The starting design is an 85-residue minibinder, modelled against a sequence from Rotaria maturase K that may represent one domain of the protein.

Target: MEYYGDISNNFPGGLFNYVRMVSLLDEHPFEHEFFLGIVQSFPFMEKLCLINHSSQQCKKFYESNNDNRNLFAIKYSFLSELVIVDVHDDYVEQFLLDTKTYLPYNIIFRVNYKSLQRATHCFTRDATRINCAKINKLKLDGESKSSNCLKQYFPCANIRHSLIY

Starting binder: SEIKDILKSNIFFDNFEKYIKFVLKQLKKKGIDKEKLIKLLKKMKKEAEEKGESFYGYGFGYGLYVHAPIPDLLQEAIDILEKIN

Predicted structure:
Amino acid sequence: MEYYGDISNNFPGGLFNYVRMVSLLDEHPFEHEFFLGIVQSFPFMEKLCLINHSSQQCKKFYESNNDNRNLFAIKYSFLSELVIVDVHDDYVEQFLLDTKTYLPYNIIFRVNYKSLQRATHCFTRDATRINCAKINKLKLDGESKSSNCLKQYFPCANIRHSLIY
Amino acid sequence: SEIKDILKSNIFFDNFEKYIKFVLKQLKKKGIDKEKLIKLLKKMKKEAEEKGESFYGYGFGYGLYVHAPIPDLLQEAIDILEKIN
Repeated sequence: MEYYGDISNNFPGGLFNYVRMVSLLDEHPFEHEFFLGIVQSFPFMEKLCLINHSSQQCKKFYESNNDNRNLFAIKYSFLSELVIVDVHDDYVEQFLLDTKTYLPYNIIFRVNYKSLQRATHCFTRDATRINCAKINKLKLDGESKSSNCLKQYFPCANIRHSLIY
Repeated sequence: SEIKDILKSNIFFDNFEKYIKFVLKQLKKKGIDKEKLIKLLKKMKKEAEEKGESFYGYGFGYGLYVHAPIPDLLQEAIDILEKIN
């Protein structure tokens, strides 16, 4: 009997067209395929919150350098808000890499600043640029620094910094 | 209402459309037709809109926490019923 490590990973699926917000929590990794199952179960989800500190284990199927990279990108067709403050960096990459995720426009994105900085290679990474350009409000948790690189990387965003100083 | 409570208790049934069809089948045995059920659901939807009623809760004991506005749940039930013939 599993007692602990597989809380949201044990979700059996289903179809719930009326659910608008989903919050996920687990101690075991959410792999890419888990998120495909979530979108299939909640196709009209507008807000997604995630807590998971475990690194993903199965990242290799995204190594293909061909024109089919969008075949595995998960589309969050109605998503308007994404909250991933308490996550391993792999989940910041899960949602920002254009090989893994296709975000709609006008997203409100809340994330830890240092995790975002690492995932975007200090706001220079091309693979995360397309999804970052879709963000219209960026909420940065933790100690953060305004910079021209940050502003240029999120050209459509109203950026809100944590004022912990 | 009893019907709203039943729908709220089964929000995580594996296919909501299949569940709504089952509920209609049971209600028809009791003389409640589709059109009467739709009318009742529309009334309950209006009341839920006025109250701002929503479901918030954990699903299946899996730590998955969801929000489903009750008017949207009721509208999905209405839409399913309107497609049945």

Everything said here about binding comes from computed structures and computed outcomes, with nothing measured.

The binder lays its second strand along the target's strand R20–D26, with backbone hydrogen bonds from binder Y65 to target S23 and from binder H67 to target R20 and M21. Binder L64 sits among the target's F11, V22, L24 and F42, while binder F60 covers the nearby target loop. At the other end of the strand, binder I11, F16, A68, L73 and E76 gather around target Y18, and binder D72 forms a salt bridge with target R20.

Each candidate carries one or more substitutions in the binder and is compared with the parent, the best design up to that point.

## Candidate 1: F60A

F60A trims a binder loop residue whose ring rests against target F11, P12 and F16. Predicted binding is reduced, and the parent stays. Alanine only grazes target P12, so the likely cost is the lost nonpolar cover over this loop.

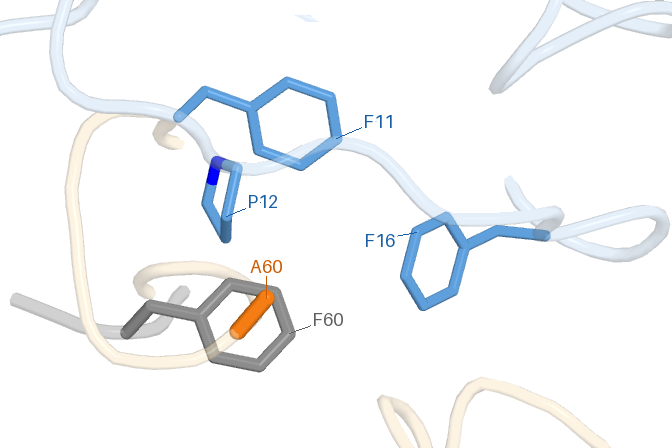
F60A beside target F11, P12 and F16, with the old side chain in gray, the new one in orange and target residues in blue. The close-ups each come from a single predicted structure, whose polar contacts are dashed; the text goes by what most predictions agree on, which may be fewer bonds.

## Candidate 2: L73I

L73, on the binder's fourth helix, leans on target Y18. With L73I, predicted binding is essentially unchanged, and leucine is retained. Isoleucine reaches the same ring, which suggests that this contact tolerates either branching pattern in a hydrophobe of this size.

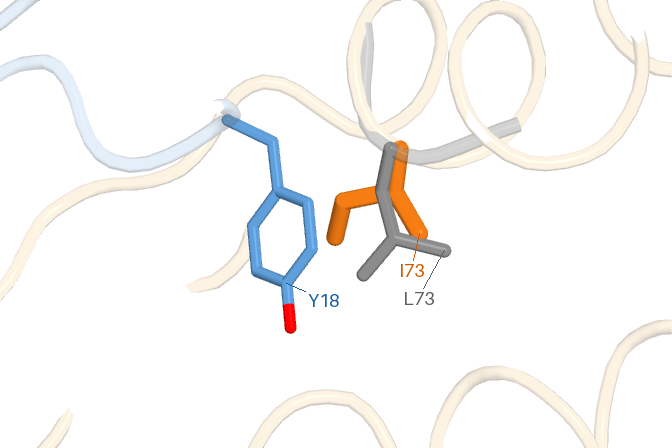
L73I next to target Y18.

## Candidate 3: Y65W, H67K, L73M

Y65W and H67K alter the binder strand residues that pair with the target backbone and flank target M21, while L73M changes a neighbor of target Y18. Predicted binding is sharply reduced, and the substitutions are dropped. The model cannot place this binder with confidence, leaving no new contacts to interpret. Disturbed packing along the paired strands is plausible, but no one substitution can be blamed.

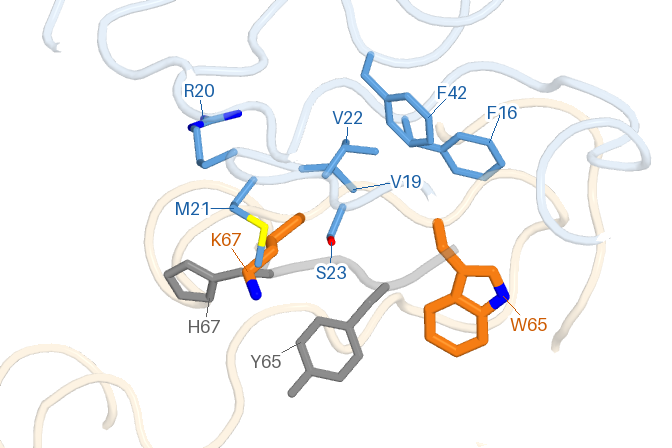
Y65W and H67K laid onto the parent's pose, along target V19 to S23 and with target F16 and F42.

## Candidate 4: D72E

D72E lengthens the acidic side chain in the binder's fourth helix that lies against target R20 and forms the salt bridge. The result is a large reduction in predicted binding, so aspartate stays. No reliable pose emerges. Keeping the charge is evidently insufficient; glutamate's longer, more flexible arm may fit poorly here, though no contacts are available to show it.

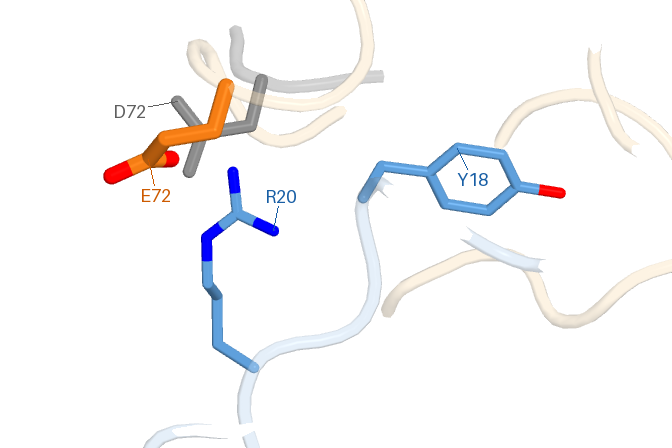
D72E laid onto the parent's pose, near target Y18 and R20.

## Candidate 5: D14L, G63L, D72Y

D14L changes a binder loop residue that just brushes target G14. G63L adds a side chain where glycine skims target I7, S8, S23 and L25, and D72Y replaces the salt-bridge partner of target R20. Together they improve predicted binding, and this becomes the parent.

Binder L14 now meets target P12. Binder L63 lies against target N9, D26 and F30, and its backbone hydrogen-bonds with that of target L25, apparently extending the strand pairing. Binder Y72 contacts both Y18 and R20 of the target. In exchange, binder F60 loses target F16, and binder L64 loses target F11, leaving target F42 as its main partner. The added packing probably outweighs these losses. The credit cannot be divided, but the salt bridge is dispensable in this combination.

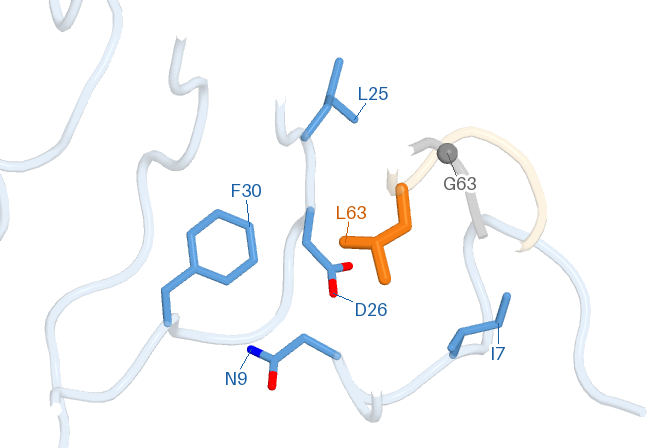
G63L among target I7, N9, L25, D26 and F30.

## Candidate 6: H67A

Binder H67 pairs through its backbone with target R20 and M21, and also rests against M21. H67A greatly reduces predicted binding and is discarded. The binder's placement becomes uncertain. Alanine can make the same backbone bonds, so the histidine side chain probably matters, through its fit against the target or by supporting the binder's strand.

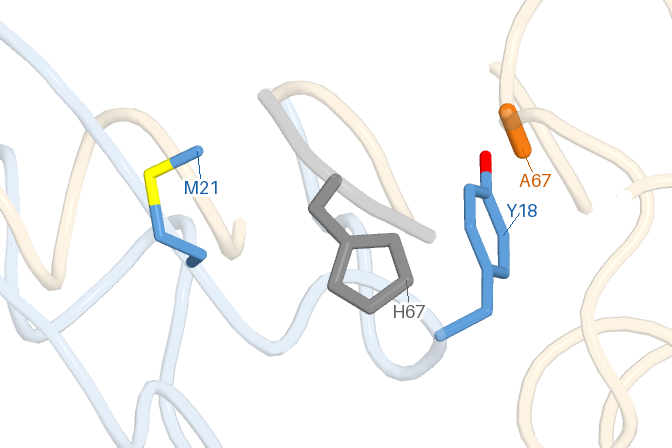
H67A laid onto the parent's pose, with target Y18 and M21.

## Candidate 7: F12Y, L63W, Y65Q

F12Y adds a hydroxyl to a binder loop ring touching target F16. L63W enlarges the residue against target N9, D26 and F30, and Y65Q removes the ring beside target M21. Predicted binding is reduced, leaving the parent in place.

Binder W63 keeps the backbone bond to target L25 and reaches target F11, L24 and F34, though it gives up F30. Binder V66 also gains target F42. However, binder Y12 is left at the fringe of target F16, and binder Q65 keeps its backbone pairing with target S23 but loses M21. Those losses may outweigh the gains, although tryptophan could itself be a poor fit.

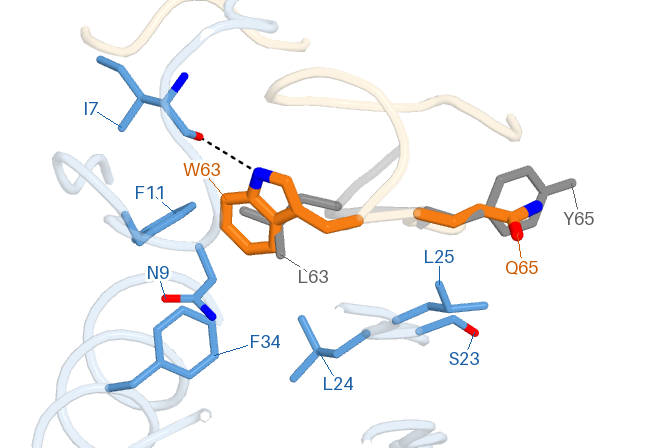
L63W and Y65Q with target N9, F11, S23, L24, L25 and F34.

## Candidate 8: F13I

F13 sits in a binder loop and makes only glancing contact with target F16. F13I improves predicted binding and is carried forward. Isoleucine is just as peripheral, so the contacts do not explain the gain. An effect on the binder's own loop is one possibility.

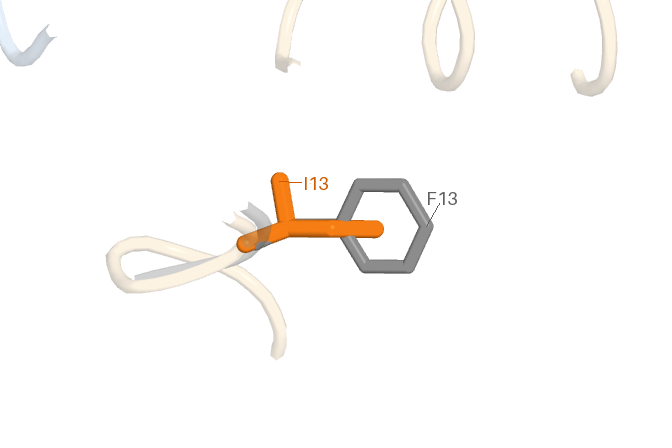
F13I, with no target residue close enough to be drawn.

## Candidate 9: F60S

F60S puts a small polar residue in place of the binder ring that now covers target F11 and P12. Predicted binding is strongly reduced, and phenylalanine remains.

The pose shifts. Serine hydrogen-bonds to the backbone of target G5, and binder F12, I13 and Y19 meet target Y4, Y3 and M1, respectively, while binder L63 leaves target D26 and F30. Taken with the alanine result, this suggests that a large nonpolar group at position 60 helps seat the binder.

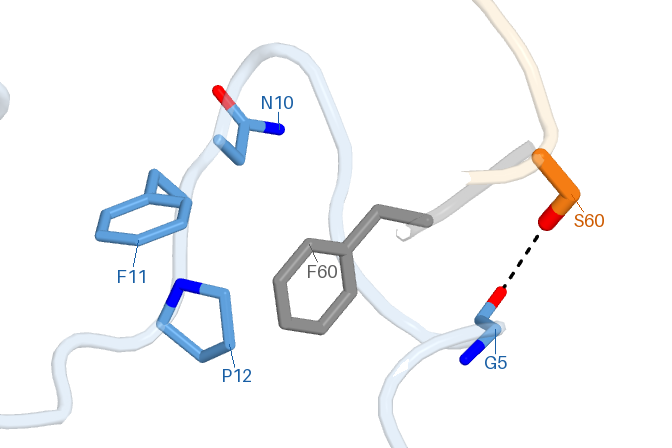
F60S with target G5, N10, F11 and P12.

## Candidate 10: L64E

L64E introduces an acid into the binder strand where leucine touches target F42. A steep reduction in predicted binding follows, and the parent is kept. There is no trustworthy pose, but this part of the target is hydrophobic, and burying a carboxylate there without a partner would probably be costly.

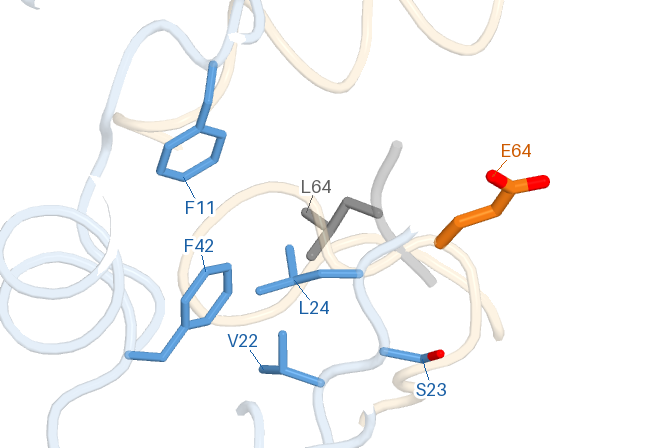
L64E laid onto the parent's pose, among target F11, V22, S23, L24 and F42.

## Candidate 11: E76M

E76, on the binder's fourth helix, hydrogen-bonds to target N17 and lies against target N17 and Y18. Under E76M, predicted binding is heavily reduced, so glutamate stays. The model finds no dependable arrangement. Methionine has similar reach but is a poor hydrogen-bond partner, which points to the polar link as important.

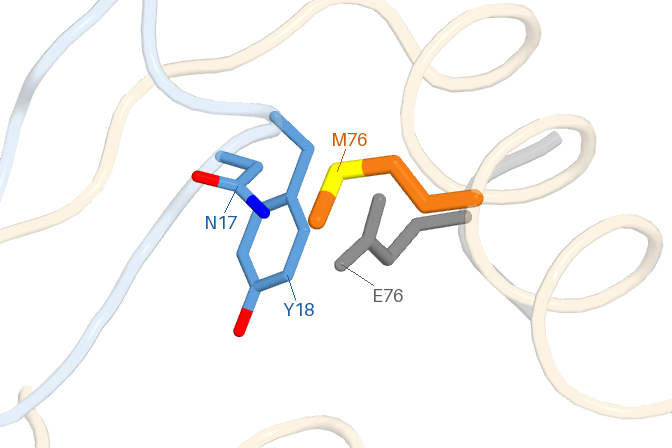
E76M laid onto the parent's pose, beside target N17 and Y18.

## Candidate 12: L64V, Y72F

L64V shortens the binder strand residue touching target F42, and Y72F removes the hydroxyl from the binder ring against target Y18 and R20. Predicted binding is improved, and both pass into the parent.

Binder V64 contacts target F11 and L24, binder V66 picks up target F42, and binder F60 regains target F16. Binder F72 keeps the same partners as tyrosine, so the hydroxyl appears unnecessary. Valine suits strands and may let this hydrophobic region settle more closely, but neither substitution is tested alone.

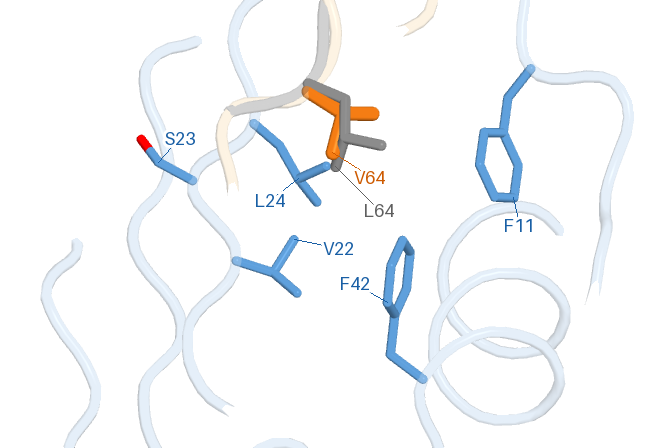
L64V among target F11, V22, S23, L24 and F42.

## Candidate 13: V66I

V66I adds a methyl group to the binder strand residue touching target V19 and F42. This improves predicted binding and gives a new parent. Isoleucine keeps target V19 but loses F42, so the contacts offer no clear explanation. It may fill the space beside V19 better while preserving the beta branching that favors a strand.

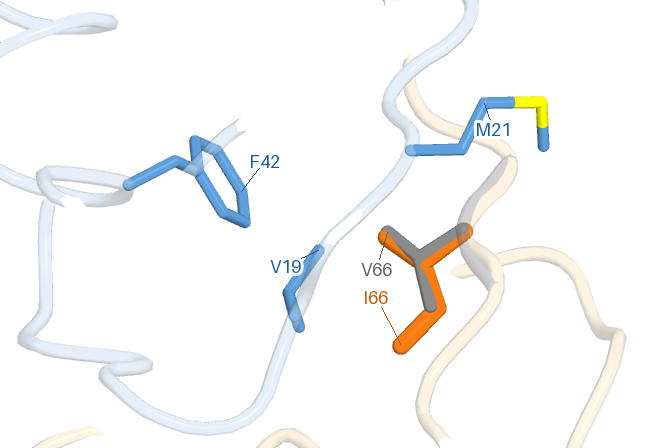
V66I near target V19, M21 and F42.

## Candidate 14: L63V

Binder L63 by now touches target N9, F11, D26 and F30 and pairs with the backbone of target L25. With L63V, predicted binding is reduced, and leucine is kept. Valine preserves the backbone bond and the contacts with target D26 and F30, but loses N9 and F11. The shorter side chain probably cannot span the site.

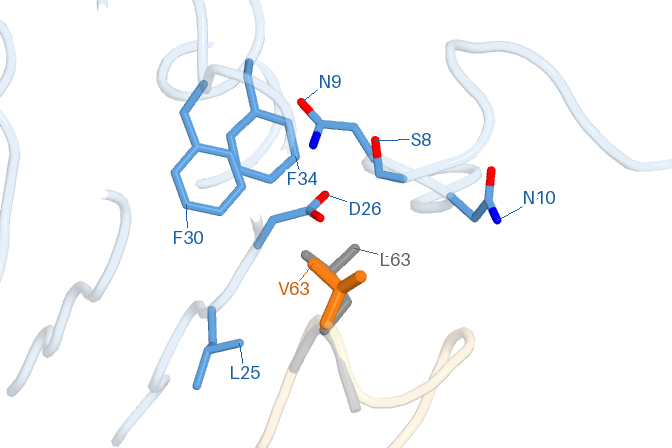
L63V with target N9, L25, D26, F30 and F34.

## Candidate 15: F60Y, Y65F, A68L

F60Y adds a hydroxyl to the binder ring over target F11, P12 and F16, and Y65F removes one beside target M21. A68L enlarges a small binder strand residue against target Y18 and V19. Predicted binding is severely reduced, and none is adopted. The complex cannot be modelled with confidence. Crowding at position 68 or a buried hydroxyl at position 60 could be responsible, but the three effects cannot be separated.

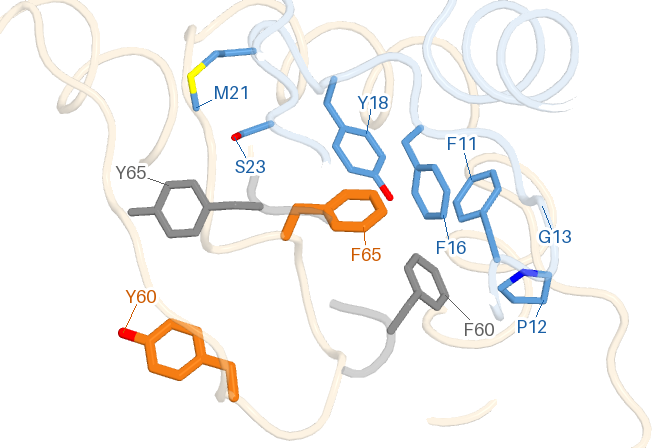
F60Y and Y65F laid onto the parent's pose, with target F11, P12, F16, M21 and S23.

## Candidate 16: P69Y

P69, near the end of the binder's second strand, rests against target R20. P69Y brings a large reduction in predicted binding and is not kept. Tyrosine makes a backbone hydrogen bond with target Y18, and binder Y65 gains contact with target S23, but position 69 no longer lies against R20. Proline's compact shape and backbone restraint may be worth more than the added bond.

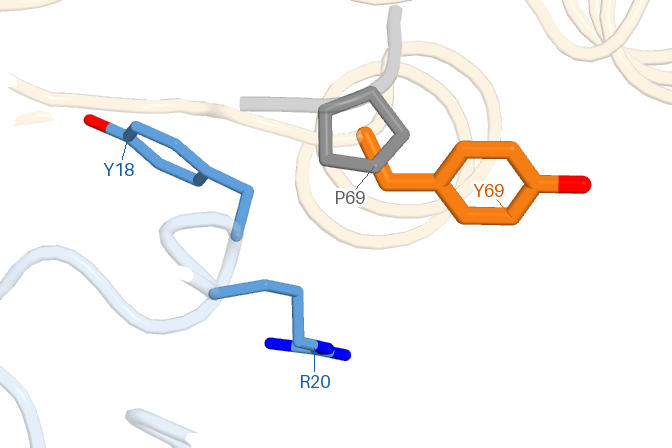
P69Y beside target Y18 and R20.

## What the target wants

The best design is candidate 13, which differs from the start by F13I, D14L, G63L, L64V, V66I and D72F. Its predicted binding is greatly improved over the starting design, and its interface is modelled with confidence.

Final binder: SEIKDILKSNIFILNFEKYIKFVLKQLKKKGIDKEKLIKLLKKMKKEAEEKGESFYGYGFGYLVYIHAPIPFLLQEAIDILEKIN

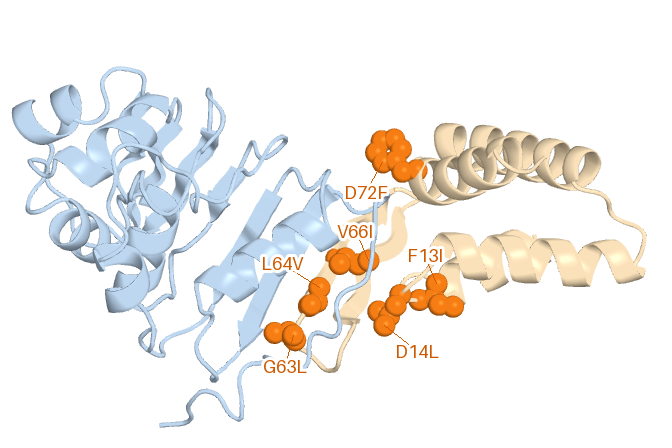
The final complex, with the target in pale blue, the binder in pale orange and side chains that differ from the start as orange spheres.

The predictions favor a binder that pairs with the target's R20–L25 strand through binder positions 63, 65 and 67 and covers the surrounding nonpolar surface. That means phenylalanine at binder position 60 over target F11, P12 and F16, leucine at 63 reaching from target N9 to F30, a compact hydrophobe at 64 against target F11 and L24, and isoleucine at 66 against target V19. Histidine at 67 and proline at 69 are best preserved. Binder Y65 and A68 also remain, though they are only ever changed in combinations.

Around target Y18, the predictions favor leucine or isoleucine at binder position 73 and a glutamate at 76 that can hydrogen-bond to target N17. An aromatic ring at 72 and leucine at 14 belong to improved combinations, while isoleucine at 13 helps for reasons the contacts leave open.

The predictions disfavor small residues at binder positions 60 and 67, a shorter side chain than leucine at 63, glutamate at 64 or 72, tyrosine at 69 and methionine at 76. Neither a conserved charge nor an extra hydrogen bond guarantees better predicted binding on this surface.